Substitutions in a nanobody against a Spirosoma DNA polymerase beta domain protein

The target is a DNA polymerase beta domain protein region from the bacterium Spirosoma, and the sequence used here may be a single domain of the protein. The binder is a nanobody (VHH) of 115 residues. All structures and outcomes below are computational predictions, with no experimental check.

Target sequence: MTDEQFLQAVKRQVCELDPQAEVWLFGSRARGDARDDSDWDFFVLTDKPVNWTYKRQLRDHLYDVGFNTNHIISTIIQSTKDVPFLAATDLYQNVMDEGKRL

Starting binder sequence: QVQLQESGGGLVQAGGSLRLSCAASGSVSSSATWTWYRQAPGKQREWVATMYSDGSTGYASSVEGRFTLSRDNAKNTVYLQMNSLKPEDTAVYYCNLAQRSGAYWGQGTQVTVSS

The two are predicted to dock like this:
């Protein structure tokens, strides 16, 4: 499975759970300076409540993709309602500057 | 600092259209995120639509297919085209600009959709 096929699979699984979610790849994989053992970092914006149930469901949807590719998937999940409060953070701005929207 | 001015609100009958504008004065980053929120009386503010730094857009399910964001970078302005309006779209619409220097809000524009 190519990296692009992997990213498309991640997007599909997120959208099966949450068709309105927005997904970015960020971090070293998006910058192009990842090591072979680097995580695959995803930033997810949703208008659904961000709680333990949502987070568990998303992890369950991504399990097979991560297992079958031997990729470590890491997610940060935030609400669209919180963007005004997140915008000043380095994390959010780095995602918007360097991230790849899927 | 950045100041935002919304315009284009008003009274319209159900099925009608309005176009909201949000113009920024001051320095707008190429990485800025523009978001529309709305708040009806007695309800919590809700997300409507976002334009991300790469020009891509996301919409709340309640408005997708009816509302369209666009941008004019030369004017530092975003537009919300609202078609097929419903009474439940009645709210004060707020523009937010979020960038590394901070988050900035307009004062809001009233949209009223009569049945």
């Amino acid at each position: 499975m190519t990296d692009e096929q992997f990213l498309q699979a991640v997007k599909r699984q997120v959208c099966e759970l949450d068709p309105q979610a927005e997904v970015w790849l960020f971090g070293s994989r998006a910058r192009g300076d990842a090591r072979d053992d680097s995580d695959w970092d995803f930033f997810v914006l949703t208008d659904k409540p961000v709680n333990w149930t949502y987070k568990r469901q998303l992890r369950d949807h991504l399990y097979d993709v991560g297992f079958n590719t031997n990729h470590i998937i890491s997610t940060i999940i935030q609400s669209t309602k919180d963007v005004p409060f997140l915008a000043a953070t380095d994390l959010y701005q780095n995602v918007m500057d360097e991230g790849k929207r899927l | 600092q950045v100041q935002l001015q919304e315009s284009g609100g008003g009274l319209v009958q159900a099925g009608g259209s309005l176009r909201l504008s949000c113009a920024a004065s001051g320095s707008v980053s190429s990485s800025a995120t523009w978001t529309w929120y709305r708040q009806a009386p007695g309800k919590q503010r809700e997300w409507v639509a976002t334009m991300y730094s790469d020009g891509s857009t996301g919409y709340a399910s309640s408005v997708e297919g009816r509302f369209t964001l666009s941008r004019d970078n030369a004017k530092n302005t975003v537009y919300l085209q609202m078609n097929s309006l419903k009474p439940e779209d009645t709210a004060v619409y707020y523009c937010n600009l979020a960038q590394r220097s901070g988050a900035y809000w307009g004062q809001g524009t009233q949209v009223t959709v009569s049945s």

Residues are numbered sequentially along each chain, without an antibody numbering scheme. The site on the target includes a helical stretch from Thr80 to Asp97, the strand residues Glu22, Trp24 and Leu45, and the loop residues Gln20, Asp47 and Arg101. It mixes nonpolar surface with charged and hydrogen-bonding groups.

In the starting design, the binder's CDR1 forms hydrogen bonds to target Tyr92 and Asp97, while CDR2 lies against the strand residues, Met96 and Arg101. CDR3 touches target Pro84 and reaches Asp90, Gln93 and Asp97. The framework also takes part, meeting target Gln20, Asp47, Thr80 and Pro84. Each candidate carries one substitution in the best design so far and is compared with that design.

Candidate 1. S56N is predicted to render the binder neither more nor less potent at binding the target. Binder Ser56, in CDR2, rests against target Arg101 and forms a hydrogen bond to it. Asparagine makes no stable contact, the binder shifts on the target, and its Ser53 loses a hydrogen bond to the backbone of target Met96. The contacts do not explain why these losses cost nothing overall. The starting design stays.

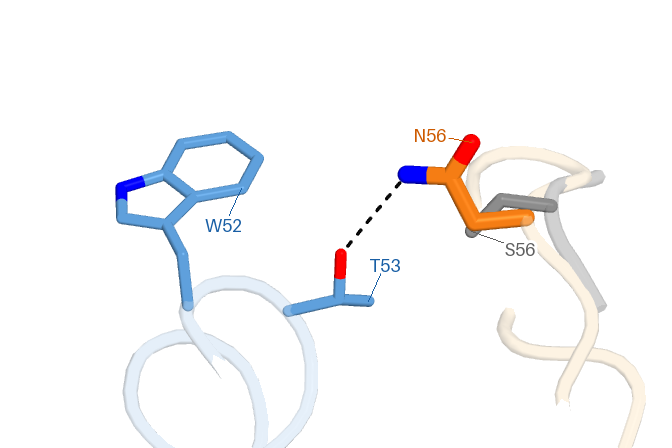
S56N with the old binder laid onto the new pose, showing the old side chain in gray, the new one in orange and target Trp52 and Thr53 in blue. Only one of the repeated predictions is pictured each time, with dashes for its possible hydrogen bonds; the text goes by what most predictions agree on, which may be fewer bonds.

Candidate 2. Variant Q99A, modelled against the target, shows essentially no change in affinity. Binder Gln99, in CDR3, only grazes target Ala87 and Gln93, and alanine does the same, so the longer side chain appears to contribute little. Elsewhere, the hydrogen bond from binder Ser31 to target Asp97 disappears without an evident penalty. The substitution is not kept.

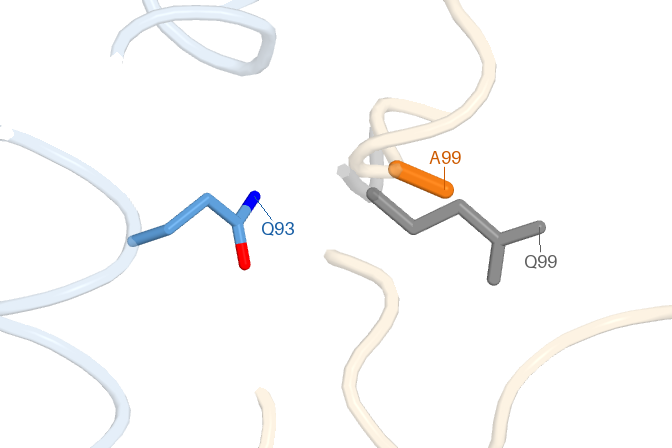
Q99A beside target Gln93.

Candidate 3. On this prediction, Y52L would make binding much weaker. Binder Tyr52, in CDR2, packs against target Glu22, Trp24, Leu45 and Met96. With leucine, the binder has no reliable placement on the target. Leucine is hydrophobic but branched, which suggests that this patch needs something more specific, such as a flat ring or a polar group. Tyr52 stays.

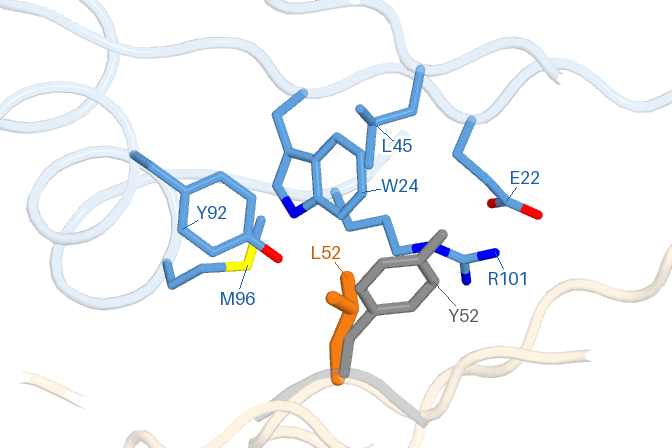
Y52L laid onto the earlier design's pose, near target Glu22, Trp24, Leu45 and Met96.

Candidate 4. T57R leaves the binder about as potent as before in the prediction. Binder Thr57, in CDR2, lies at the fringe of the interface and scarcely meets target Glu22 and Arg101. Arginine could in principle pair with the glutamate, but it remains just as marginal. A nearby opposite charge does not guarantee a salt bridge. Thr57 is retained.

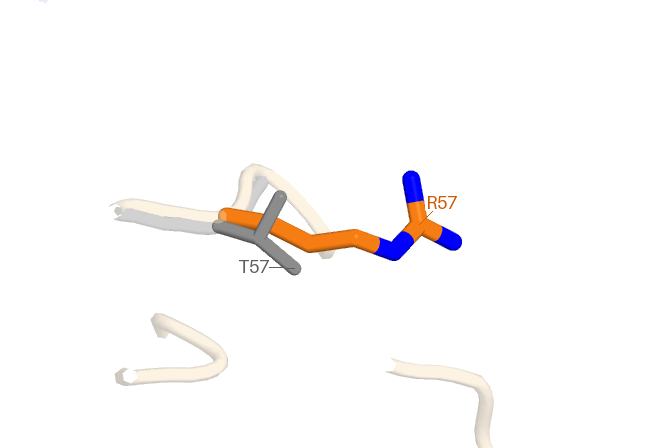
T57R, with no target residue close enough to be drawn.

Candidate 5. Variant S53F shows a large loss in predicted affinity. Binder Ser53, in CDR2, forms a hydrogen bond to the backbone of target Met96, and the phenylalanine variant has no dependable pose. Phenylalanine removes the hydroxyl and adds a bulky ring. Since the first candidate loses the same bond at no clear cost, crowding is the likelier cause. Ser53 stays.

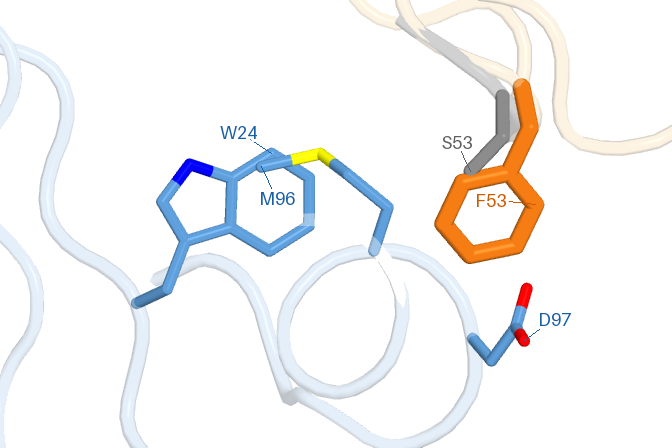
S53F near target Trp24, Met96 and Asp97.

Candidate 6. In the model, S56D would make binding much weaker. Replacing binder Ser56 with aspartate might seem to turn its hydrogen bond with target Arg101 into a salt bridge, yet no convincing complex emerges. Asparagine is similar in size and costs little, so the negative charge is the suspect, perhaps because the binder's Asp54 and the target's Glu22 are in the same region. The substitution is dropped.

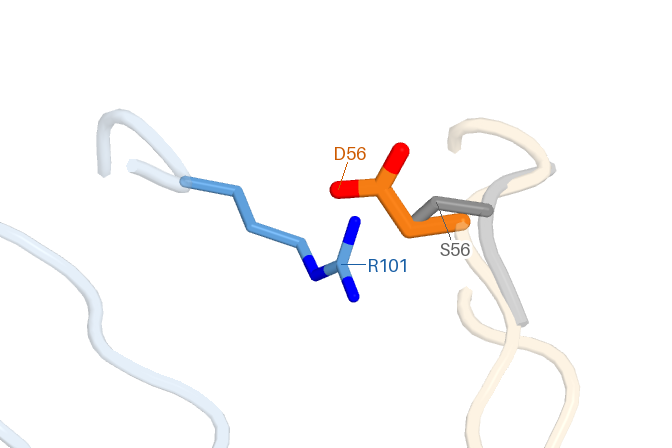
S56D laid onto the earlier design's pose, beside target Arg101.

Candidate 7. D54P is expected to render the binder less potent at binding the target. Binder Asp54, in CDR2, has only a glancing contact with target Arg101, so lost contacts hardly explain why the proline variant cannot be placed with confidence. Proline restricts the backbone and lacks an amide hydrogen, and it may distort the loop that presents the neighbouring residues. Asp54 is retained.

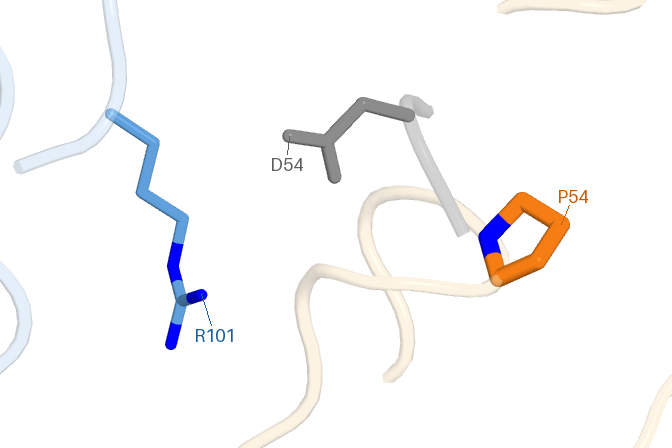
D54P laid onto the earlier design's pose, near target Arg101.

Candidate 8. Variant A103F comes out with a large loss in computed affinity. Binder Ala103, in CDR3, sits against target Pro84, as do the binder's Tyr37, Asn96 and Trp105. Aromatic rings often stack well on proline, but phenylalanine here leaves the binding mode uncertain. The space around Pro84 is probably too full for another ring. Ala103 stays.

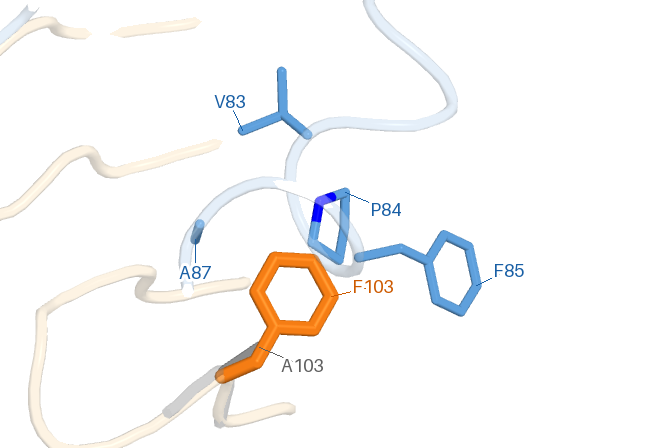
A103F laid onto the earlier design's pose, near target Val83, Pro84, Phe85 and Ala87.

Candidate 9. Y52N would make binding far weaker, according to the prediction. Asparagine at binder position 52 offers hydrogen-bonding groups, but little of the surface that tyrosine lays against target Glu22, Trp24, Leu45 and Met96. No trustworthy pose results. Polarity alone seems no more sufficient than the hydrophobicity of leucine, and the substitution is discarded.

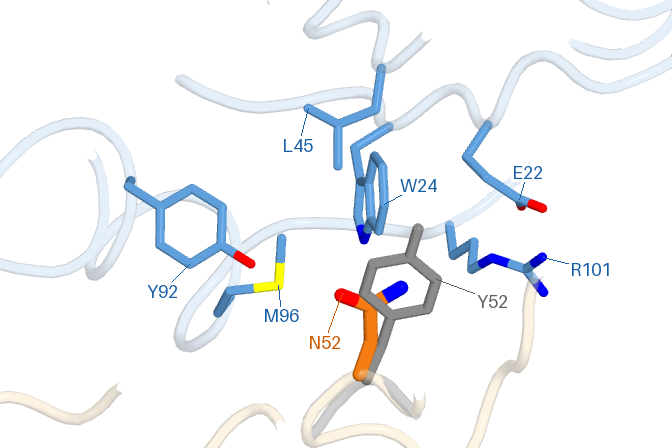
Y52N laid onto the earlier design's pose, among target Glu22, Trp24, Leu45 and Met96.

Candidate 10. G58L renders the binder much less potent in the model. Binder Gly58, in CDR2, only brushes target Glu22, and with leucine the complex is no longer well defined. A slight contact need not mean spare room: glycine may allow a close approach, or a backbone shape, that leucine prevents. Gly58 stays.

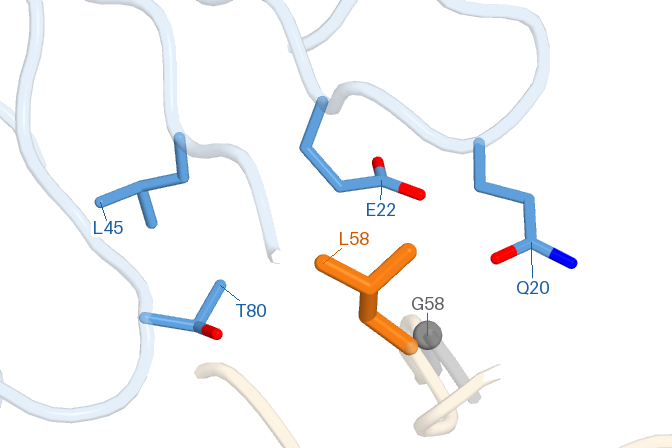
G58L near target Gln20, Glu22, Leu45 and Thr80.

Candidate 11. Variant Y52K shows a steep drop in predicted affinity. Lysine at binder position 52 could in principle pair with target Glu22, but the variant finds no reliable pose. A flexible chain is probably a poor replacement for a ring against target Trp24 and Met96, and its charge may be costly to bury there. Tyrosine is again retained.

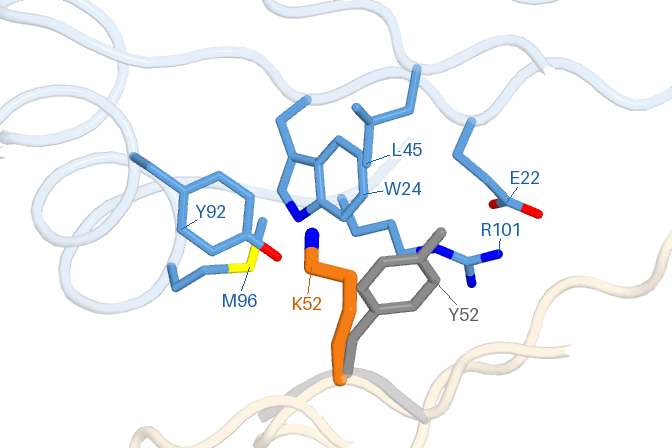
Y52K laid onto the earlier design's pose, near target Glu22, Trp24, Met96 and Arg101.

Candidate 12. On this prediction, Y52G would make binding much weaker. Glycine removes the side chain through which binder Tyr52 meets the target's strand residues and Met96, and the binder cannot be confidently positioned. Because glycine adds no bulk, this points to the loss of the ring's packing, though a looser loop may contribute. The starting design remains the best design so far.

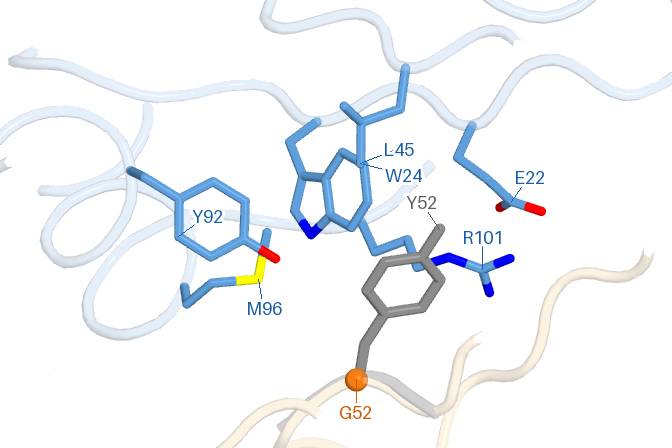
Y52G laid onto the earlier design's pose, near target Glu22, Trp24, Leu45 and Met96.

Candidate 13. S31G is predicted to render the binder more potent at binding the target. Binder Ser31, in CDR1, forms a hydrogen bond to target Asp97, whereas glycine gives this up and only skims target Gln93. Elsewhere, the backbone of binder Thr57 gains a hydrogen bond to target Arg101. The second candidate already suggests that the serine's bond is dispensable, and glycine may let the loops settle more favorably. S31G is carried forward.

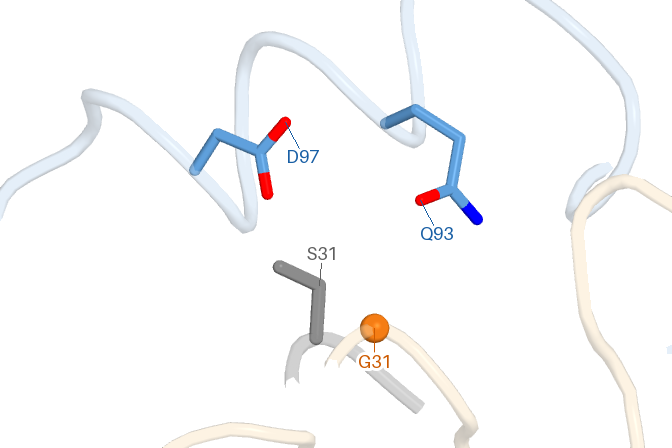
S31G near target Gln93 and Asp97.

Candidate 14. Variant A103S, modelled against the target, shows a gain in affinity. Serine at binder position 103 preserves alanine's packing on target Pro84 and adds a hydrogen bond to that residue's backbone. Taken with the phenylalanine result, this suggests a tight space with room for a hydroxyl, which finds a partner there. The best design so far now carries S31G and A103S.

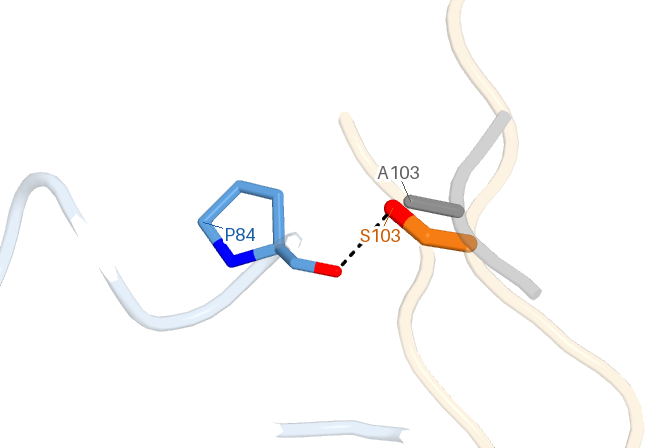
A103S beside target Pro84.

Candidate 15. In the model, Y52H would make binding much stronger. In the best design so far, binder Tyr52 packs against target Glu22, Trp24, Leu45, Met96 and Arg101. Histidine lets go of Leu45 and Arg101, packs against Trp24, Tyr92 and Met96, and forms hydrogen bonds to Glu22 and Tyr92. Nearby, binder Thr33 gains packing on target Ala87 and Tyr92, and binder Asp54 gains a hydrogen bond to target Trp24, although binder Arg100 loses its salt bridge with target Asp97. Histidine keeps the flat aromatic face missing from leucine, asparagine, lysine and glycine. Its smaller ring, with nitrogens able to form hydrogen bonds, probably allows a closer fit than tyrosine. Y52H joins S31G and A103S.

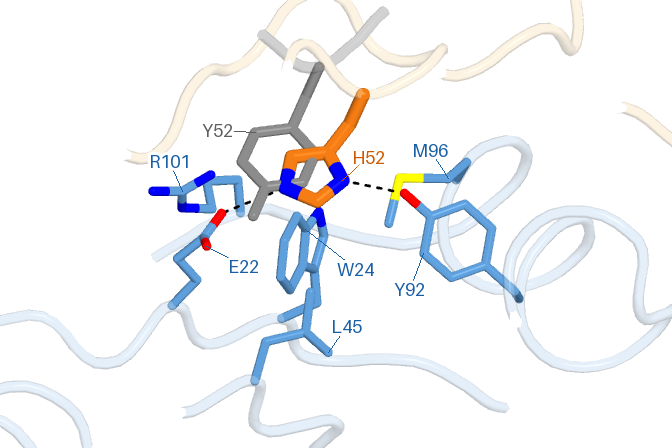
Y52H among target Glu22, Trp24, Leu45, Tyr92, Met96 and Arg101.

Candidate 16. H52S is expected to render the binder far less potent. Serine at binder position 52 can form hydrogen bonds, but it is probably too short to link target Glu22 and Tyr92 or to cover Trp24 and Met96 as histidine does. The pose becomes unreliable, as with every nonaromatic residue tried here. His52 stays.

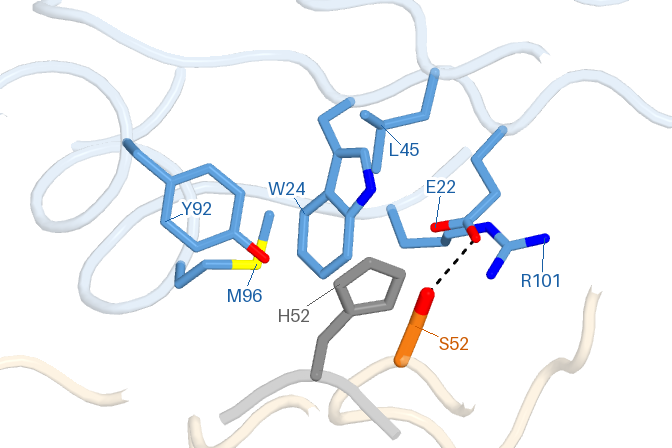
H52S near target Glu22, Trp24, Tyr92 and Met96.

Candidate 17. Variant T33I shows a loss in predicted affinity. Binder Thr33, in CDR1, packs against target Ala87 and Tyr92 and forms a hydrogen bond to Tyr92. Isoleucine keeps the packing but cannot make the bond. Binder His52 also loses its packing on Tyr92, and binder Asp54 loses its hydrogen bond to target Trp24 and its contact with Met96. Threonine's hydroxyl and smaller size thus appear to support the neighbouring CDR2 contacts. Thr33 is retained.

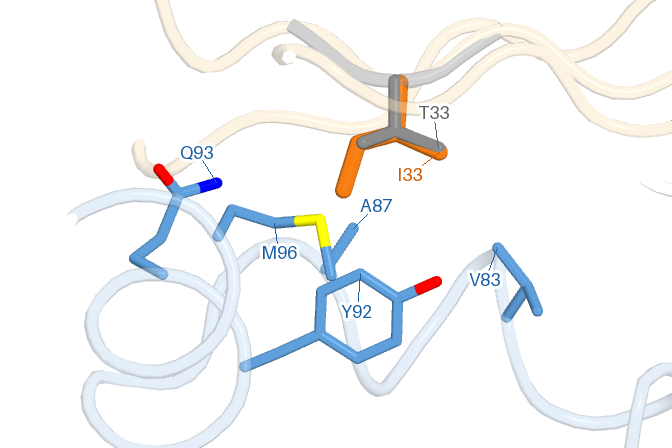
T33I near target Ala87, Tyr92, Gln93 and Met96.

Candidate 18. S56D, now made alongside S31G, Y52H and A103S, would make binding much weaker on this prediction. Binder Ser56 still rests against target Arg101 and forms a hydrogen bond to it, and aspartate again leaves no credible pose. The same result in both backgrounds strengthens the inference that a negative charge does not suit this position. Ser56 stays.

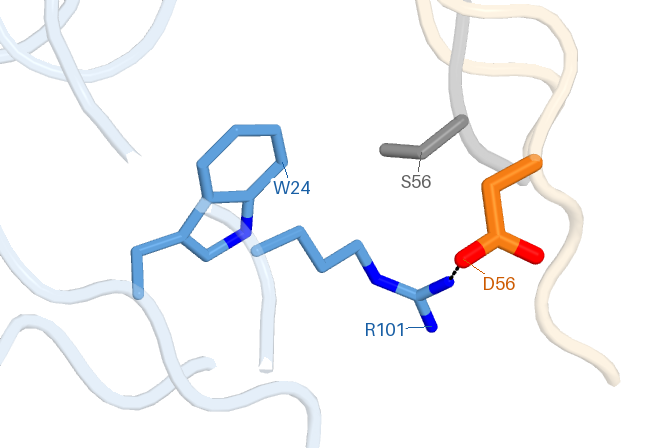
S56D near target Trp24 and Arg101.

The best design overall is candidate 15, which combines S31G, Y52H and A103S. It is predicted to bind much more strongly than the starting design, and its interface is modelled with confidence.

Final binder sequence: QVQLQESGGGLVQAGGSLRLSCAASGSVSSGATWTWYRQAPGKQREWVATMHSDGSTGYASSVEGRFTLSRDNAKNTVYLQMNSLKPEDTAVYYCNLAQRSGSYWGQGTQVTVSS

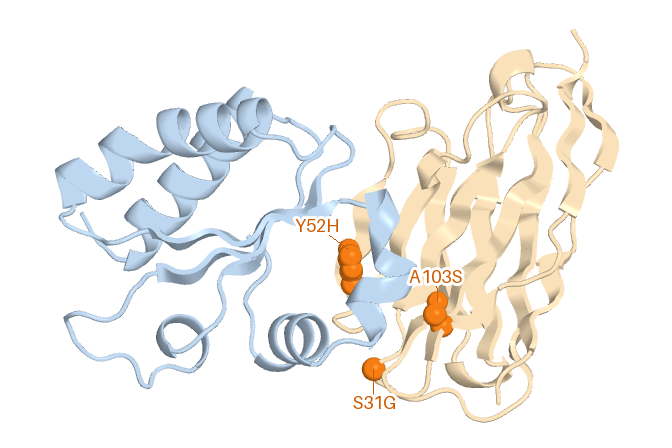
The whole final complex, with the target in pale blue, the binder in pale orange and the side chains that differ from the start as orange spheres.

For this target, the predictions favor above all an aromatic ring at binder position 52. Histidine does best, packing against target Trp24 and Met96 while forming hydrogen bonds to Glu22 and Tyr92. Around it, they favor threonine at 33 against target Ala87 and Tyr92, aspartate at 54 against Trp24 and Met96, and a small neutral serine at 56 against Arg101. Glycine is preferred at 31, where the final backbone forms a hydrogen bond to target Gln93, and serine at 103, where the hydroxyl reaches the backbone of target Pro84.

The binder's Tyr37, Trp47, Asn96 and Trp105 cover the target surface at Asp47, Thr80 and Pro84, its Glu64 meets Gln20, and its Arg100 pairs with Asp90, though none of these is tested by substitution. The changes tried at binder positions 57 and 99 make little difference. The predictions argue against nonaromatic residues at 52, bulky ones at 53, 58 and 103, isoleucine at 33, proline at 54 and aspartate at 56. On the whole, they favor compact side chains that pack closely and bring a hydrogen-bonding group to a suitable partner.